Designing a minibinder against a DUF507 protein

The target was a DUF507 domain-containing protein, or possibly one domain of it, from an unclassified member of the candidate division Zixibacteria. Its site was largely helical, with hydrophobic side chains among charged and polar ones. All structures and binding outcomes here came from a model, and none was measured.

Target sequence: MQRFVNYFDYLEEEIKLKKLQRIADVLCFLIVRKKLSIPEAEEKIQEARREAQEIVPDQMETFDLIYTNRFRRLIDQYLKRPPSPK

The 94-residue starting binder: MSEFERLRRKYRRFVREDQRLFRQLEEVRESGGDEEAEEALEAAIVAAHEKMSEILFEAFREHRRVRRSEEGEDSRVYSEVRAFARDDYSDEDE

Predicted structure:
């Protein structure tokens, strides 16, 4: 347990994960602030998935479970549910 | 009690906060729009999403950490990540 993984390998992994987080945060911000239409948001989700495939090809199940489902929930909440008419 | 369960509980609290704030924002917009109130609610929503993003980052990082340390046996970890991704409010989790 007290043995550390190679420090360079640790940094490389952290860089990859932070890049994924940045991609996801930008997309979430655009959806929450209604900067995208639904088709634009779905296109951006596919772009994010393609970038994730480059960064973590061995972890795409994880990306889909955690980030892709979140994006679709945000589309449903912020883009598909306009304010109720009075 | 796994780290995924702790992170999931925290995440769900912010999801509920986001939904509550969004309903308030809708009401303000429908009542003619108070620009100051809208800006405050939007800032609170962004802050909740920043917290959710931090929690999702830690969940993804924890999944990769556990997967690397447990060779060949991913089914339990996958089940915990899958439960995380459902983002439901069932009483089973409380």
């Amino acid at each position: 347990m007290q043995r550390f993984v190679n420090y360079f390998d640790y940094l490389e992994e952290e860089i990859k994960l932070k890049k994924l987080q940045r991609i996801a945060d930008v997309l979430c911000f655009l959806i929450v602030r209604k900067k995208l239409s639904i088709p634009e948001a779905e296109e951006k989700i596919q772009e994010a998935r393609r970038e994730a495939q480059e960064i973590v090809p061995d972890q795409m199940e994880t990306f889909d479970l955690i980030y892709t489902n979140r994006f679709r929930r945000l589309i449903d909440q912020y883009l598909k549910r306009p304010p109720s008419p009075k | 009690m796994s780290e995924f369960e702790r992170l999931r509980r925290k995440y769900r609290r912010f999801v509920r906060e986001d939904q509550r704030l969004f309903r308030q924002l809708e009401e303000v917009r429908e009542s003619g729009g108070d620009e100051e109130a809208e800006e405050a609610l939007e800032a609170a929503i962004v802050a909740a999403h920043e917290k959710m993003s931090e929690i999702l980052f830690e969940a993804f990082r924890e999944h990769r950490r556990v997967r690397r340390s447990e060779e060949g046996e991913d089914s339990r970890v996958y089940s915990e990540v899958r439960a995380f991704a459902r983002d439901d409010y069932s009483d089973e989790d409380e």

The model could not place this binder on the target with confidence. Mutations were always made in the binder, and each candidate was built from, and compared with, the best design so far.

The first candidate carried Phe60→Tyr/Tyr78→Trp, in helices 2 and 3, where neither old residue had an assignable contact. Phe60→Tyr/Tyr78→Trp: no change in predicted binding. The binder's placement remained uncertain, so little could be learned about either position, and the starting design stayed.

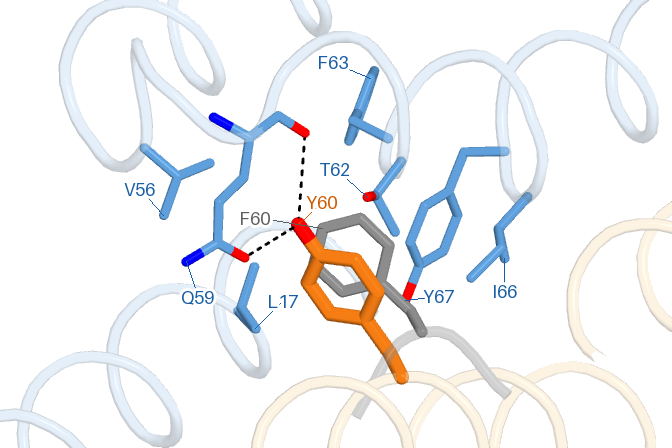
Phe60→Tyr near target Leu17, Phe63 and Tyr67, with the old side chain gray, the new one orange and target residues blue. Only one of the repeated predictions is pictured each time, with dashes for its possible hydrogen bonds; some don't hold up in repeat predictions, and the text doesn't count them.

Leu56→Val shortened a helix 2 side chain whose partners were likewise unknown. According to the prediction, this variant bound better than the starting design, and it was kept. The binder now had a defined position, with Val56 against target Ile66 and Tyr67. A shorter hydrophobic side chain may have let the helix settle closer.

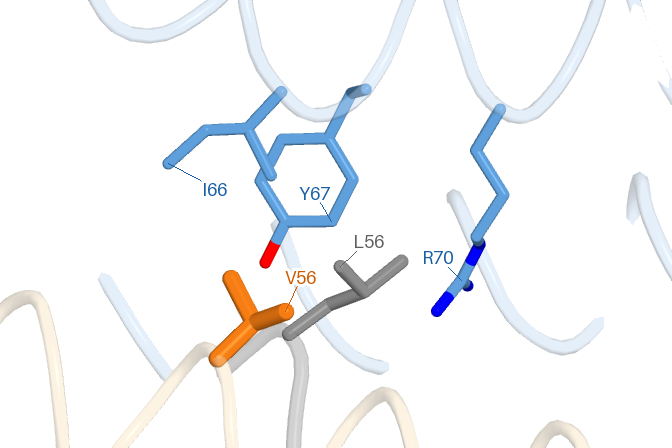
Leu56→Val with target Ile66, Tyr67 and Arg70.

Phe22→Gln/Val56→Trp replaced that valine and a helix 1 ring lying against target Gln77 and Tyr78. Carrying both, the binder was impaired in predicted binding, and they were dropped. Gln22 hydrogen-bonded to target Tyr78 and Trp56 extended to target Arg70, but binder Met52 and Ser53 lost hold of that arginine. Crowding by tryptophan was plausible, although the two mutations could not be separated.

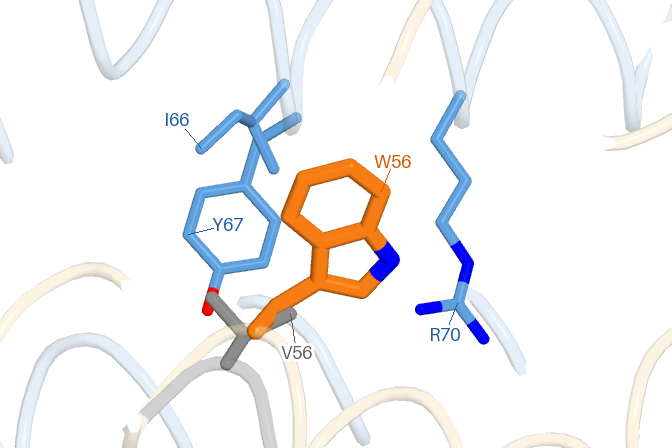
Val56→Trp with target Ile66, Tyr67 and Arg70.

Glu30→Arg reversed a helix 1 charge that had no lasting partner. The substitution reduced predicted affinity and was discarded. Arg30 only grazed target Pro85, while elsewhere some contacts formed and binder Phe57 left target Leu17. These shifts gave no clear explanation, though added positive charge may have suited the target's basic tail poorly.

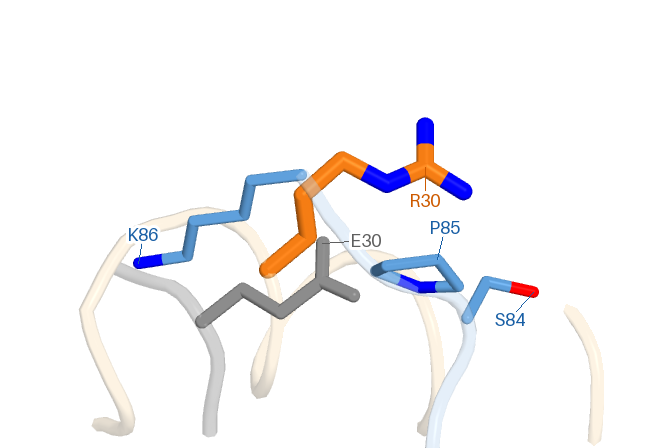
Glu30→Arg with target Ser84, Pro85 and Lys86.

Phe22→Asp put an acid in place of the ring beside target Gln77 and Tyr78. The prediction: a better binder, which was carried forward. Asp22 formed a salt bridge with target Arg81, and binder Tyr11 gained a hydrogen bond to target Arg70. This edge of the site probably rewarded a complementary charge more than hydrophobic cover.

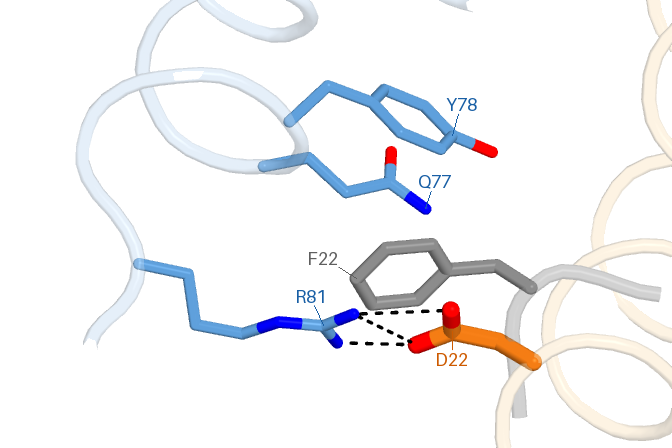
Phe22→Asp with target Gln77, Tyr78 and Arg81.

Arg61→Gly removed a helix 2 side chain that paired with target Glu14 and rested on target Leu17. According to the prediction, the variant bound far worse than the best design so far and was rejected. No reliable complex emerged. The likely cost was twofold, since glycine offered neither interaction and also tends to destabilize helices.

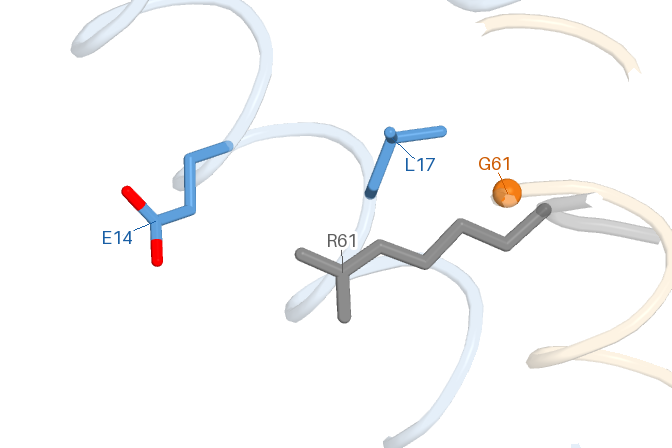
Arg61→Gly with target Glu14 and Leu17.

His49→Asn altered a helix 2 residue that touched target Cys28, Val32 and Tyr78 and hydrogen-bonded to target Arg70 and Tyr78. With it, the binder was improved in modelled binding, and the mutation was retained. Asn49 kept the Val32 contact and bonded to Arg70 through both side chain and backbone. Binder Asp18 also gained a salt bridge to target Arg73. The smaller amide may have allowed a closer fit around these arginines.

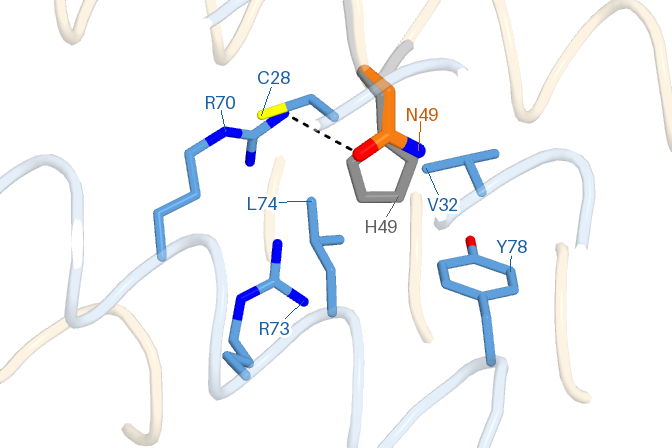
His49→Asn with target Cys28, Val32, Arg70 and Tyr78.

Val56→Ala trimmed the side chain facing target Ile66 and Tyr67. The substitution was neutral for predicted affinity, so valine stayed. Alanine only brushed those residues, but binder Phe60 moved onto Ile66, perhaps compensating. Fitting this space seemed to matter more than filling it.

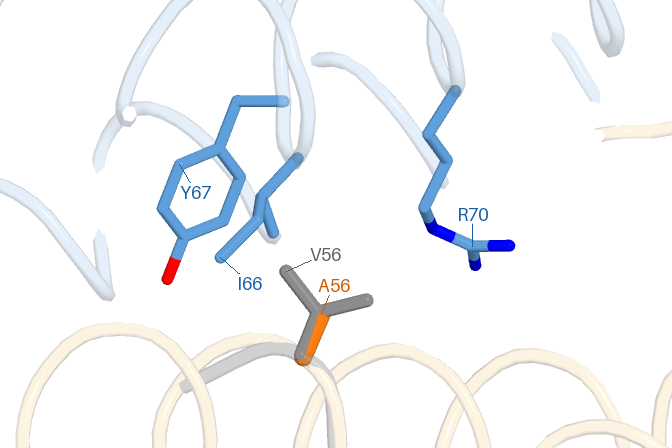
Val56→Ala with target Ile66, Tyr67 and Arg70.

Phe57→Val/Tyr78→His changed two rings, the first against target Leu17 and Gln21, the second against target Glu61 and Leu65. The prediction: no change in binding, and neither was adopted. Val57 kept both partners, while His78 kept only Glu61. New contacts with target Val32 and Arg33 may have offset losses at binder Asn49 and His63.

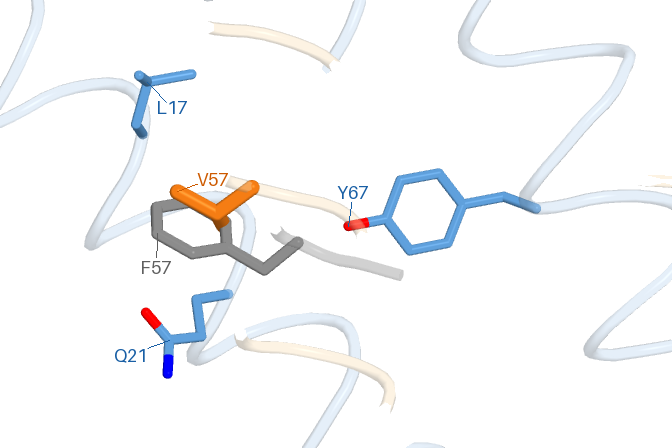
Phe57→Val with target Leu17, Gln21 and Tyr67.

Ala59→Val enlarged a helix 2 residue that just reached target Ile66. According to the prediction, it bound no differently from the best design so far, which stood. Val59 sat more firmly on Ile66, but binder Val81 lost that same partner and binder Asp18 lost its salt bridge. Contacts were apparently traded with no net benefit.

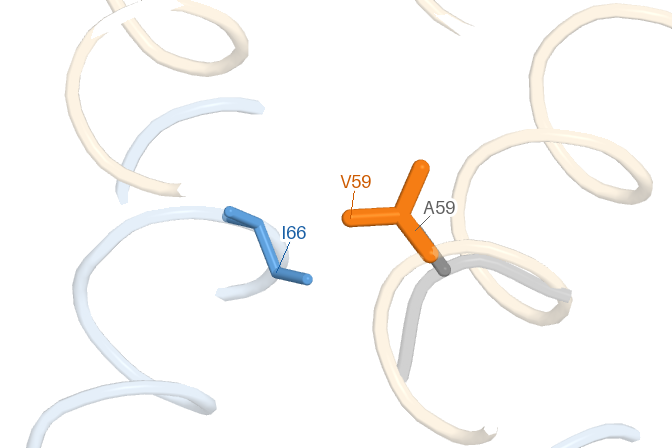
Ala59→Val with target Ile66.

Glu38→Asp shortened a helix 2 acid that made no persistent contact. Carrying it, the binder was unchanged in predicted binding, and it was not kept. Asp38 found no partner either, as might be expected for a conservative change outside the interface.

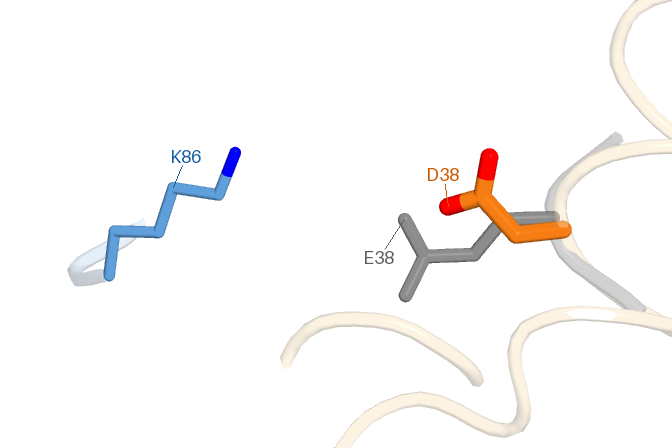
Glu38→Asp with target Lys86.

Phe60→Ala removed a ring nestled among target Leu17, Leu20, Val56, Gln59, Thr62, Phe63 and Tyr67. The substitution reduced predicted affinity and was rejected. The binder docked differently, leaving Ala60 in faint contact with target Tyr7 and Leu11. The ring had probably anchored the binder in this largely hydrophobic pocket.

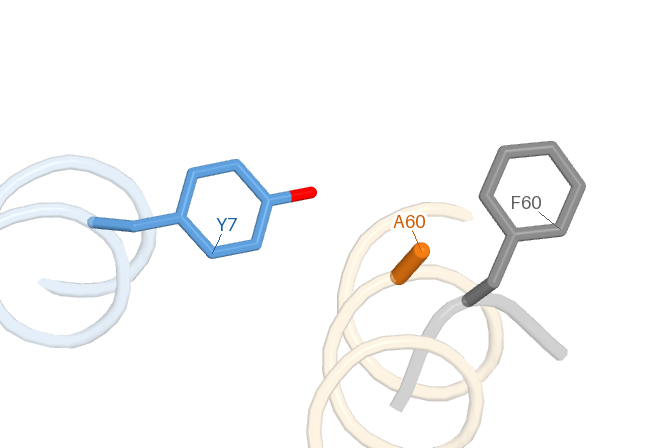
Phe60→Ala with target Tyr7, the old binder superimposed on the new pose.

Arg67→His/Asp88→Asn replaced a helix 2 arginine bonded to the backbone of target Asp58 and a helix 3 acid with no regular partner. The prediction: a far worse binder, which was discarded. It could no longer be placed with confidence. Histidine may have been too short to reach that backbone, but this pair alone could not show which mutation was responsible.

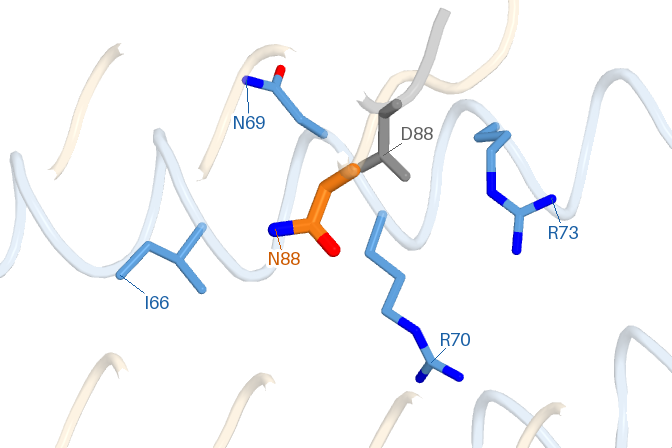
Asp88→Asn with target Ile66, Asn69, Arg70 and Arg73.

Arg68→Lys changed a helix 2 residue that formed a salt bridge with target Glu13. According to the prediction, the variant bound about as well as the best design so far, and arginine stayed. Lysine preserved the bridge, suggesting that either positive side chain could serve.

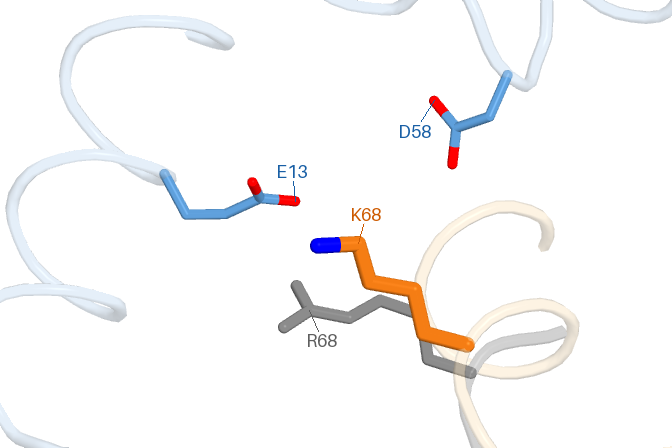
Arg68→Lys with target Glu13 and Asp58.

Ala85→Ser/Asp88→Arg altered helix 3, where Ala85 touched target Leu65 and bonded through its backbone to target Asn69, while Asp88 had no fixed partner. Carrying both, the binder was severely impaired in predicted binding, and they were dropped. No dependable binding position remained. Arg88 may have been repelled by target Arg70 and Arg73, or serine may have suited Leu65 poorly.

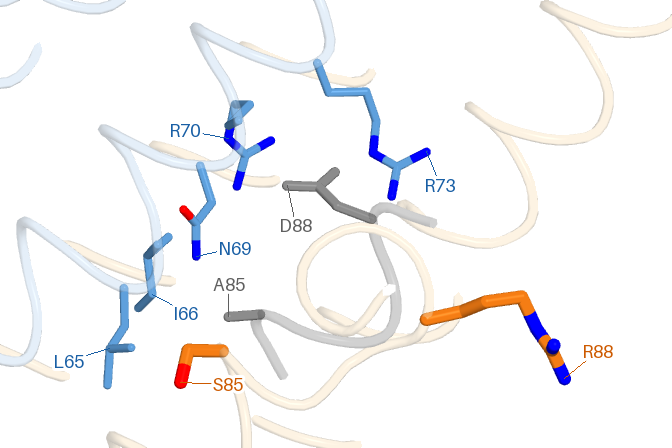
Ala85→Ser/Asp88→Arg with target Leu65, Asn69, Arg70 and Arg73.

Asp88→Gln changed that unpaired acid alone. The substitution was neutral for predicted affinity and was not adopted. Gln88 lay against target Ile66 and hydrogen-bonded to its backbone, while its own backbone bonded to target Arg73. Negative charge thus appeared dispensable here, which cast more suspicion on Arg67→His in the earlier pair without isolating it.

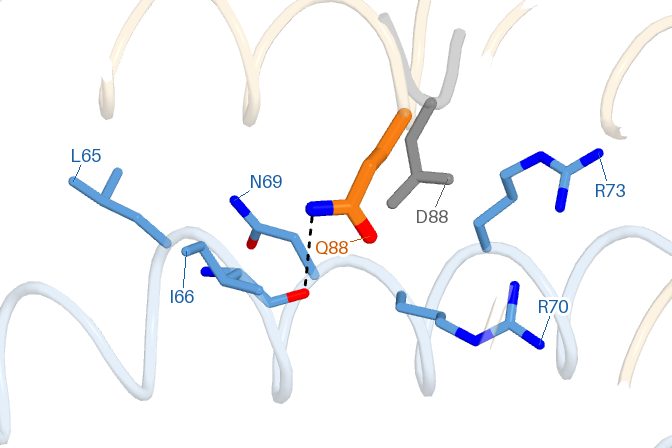
Asp88→Gln with target Ile66, Asn69, Arg70 and Arg73.

Met52→Ala/Phe57→His changed two helix 2 residues, a methionine skimming target Arg70 and Arg73 and the ring against target Leu17 and Gln21. The prediction: a better binder, and both mutations were kept. Ala52 stayed in light contact with Arg70, while His57 lay against target Gln21 and Tyr67 and hydrogen-bonded to target Asp25 and Tyr67. A polar ring plausibly suited this polar patch, but the shorter side chain at 52 may also have helped.

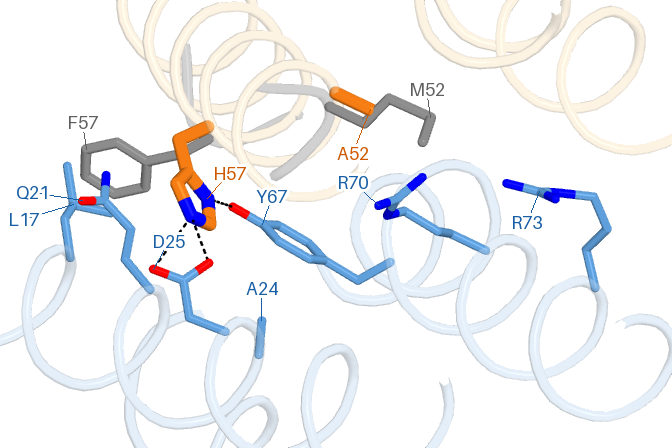
Met52→Ala/Phe57→His with target Gln21, Asp25, Tyr67 and Arg70.

Tyr78→Arg replaced the helix 3 ring that hydrogen-bonded to target Glu61 and lay against both it and target Leu65. According to the prediction, the variant bound far worse than the best design so far and was rejected. Despite the nearby glutamate, Arg78 found no stable partner, and binder Asp18, Arg64 and Arg67 lost contacts too. Since histidine had been tolerated alongside Phe57→Val, a ring may have mattered more here than an opposite charge.

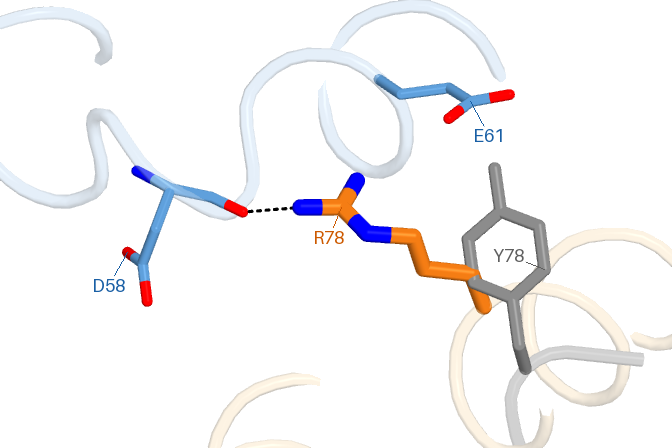
Tyr78→Arg with target Asp58 and Glu61, the old binder superimposed on the new pose.

The best design overall carried Phe22→Asp/His49→Asn/Met52→Ala/Leu56→Val/Phe57→His. It was predicted to bind far better than the start, with a confidently modelled interface.

Final sequence: MSEFERLRRKYRRFVREDQRLDRQLEEVRESGGDEEAEEALEAAIVAANEKASEIVHEAFREHRRVRRSEEGEDSRVYSEVRAFARDDYSDEDE

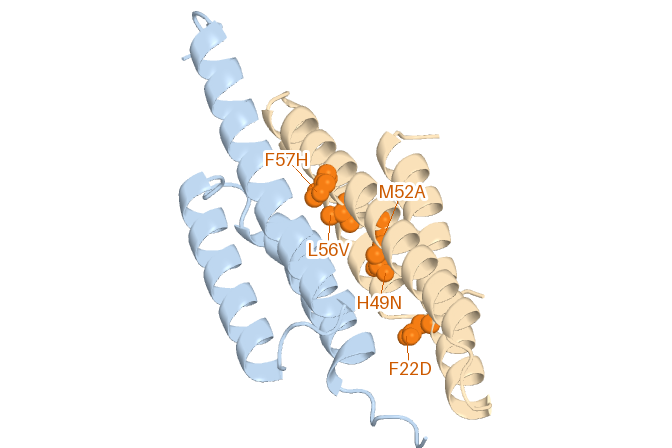
The whole final complex, with the target pale blue, the binder pale orange and side chains that differ from the start as orange spheres.

The predictions favored a hydrophobic center carried by binder helix 2. Phe60 supplied a large ring for the pocket around target Leu17, Phe63 and Tyr67, while position 56 did best with a small side chain, valine or alanine, beside target Ile66. Next to them, His57 offered hydrogen bonds to target Asp25 and Tyr67, though it was only tested together with Ala52. On helix 3, Tyr78 provided a ring against target Glu61 and Leu65.

Around this center, the predictions favored matching charges. Binder Arg61, Arg64, Arg67 and Arg68 faced the acidic region of target Glu13, Glu14 and Asp58, with lysine an acceptable substitute at 68. Binder Asp18 and Asp22 met target Arg73 and Arg81, and the small polar Asn49 and Ser53 engaged target Arg70.

The predictions argued against stripping the side chains from binder positions 60 and 61 and against arginine at 30 or 78. Tryptophan at 56, histidine at 67, serine at 85 and arginine at 88 were also suspect, but each was seen only in a double mutant.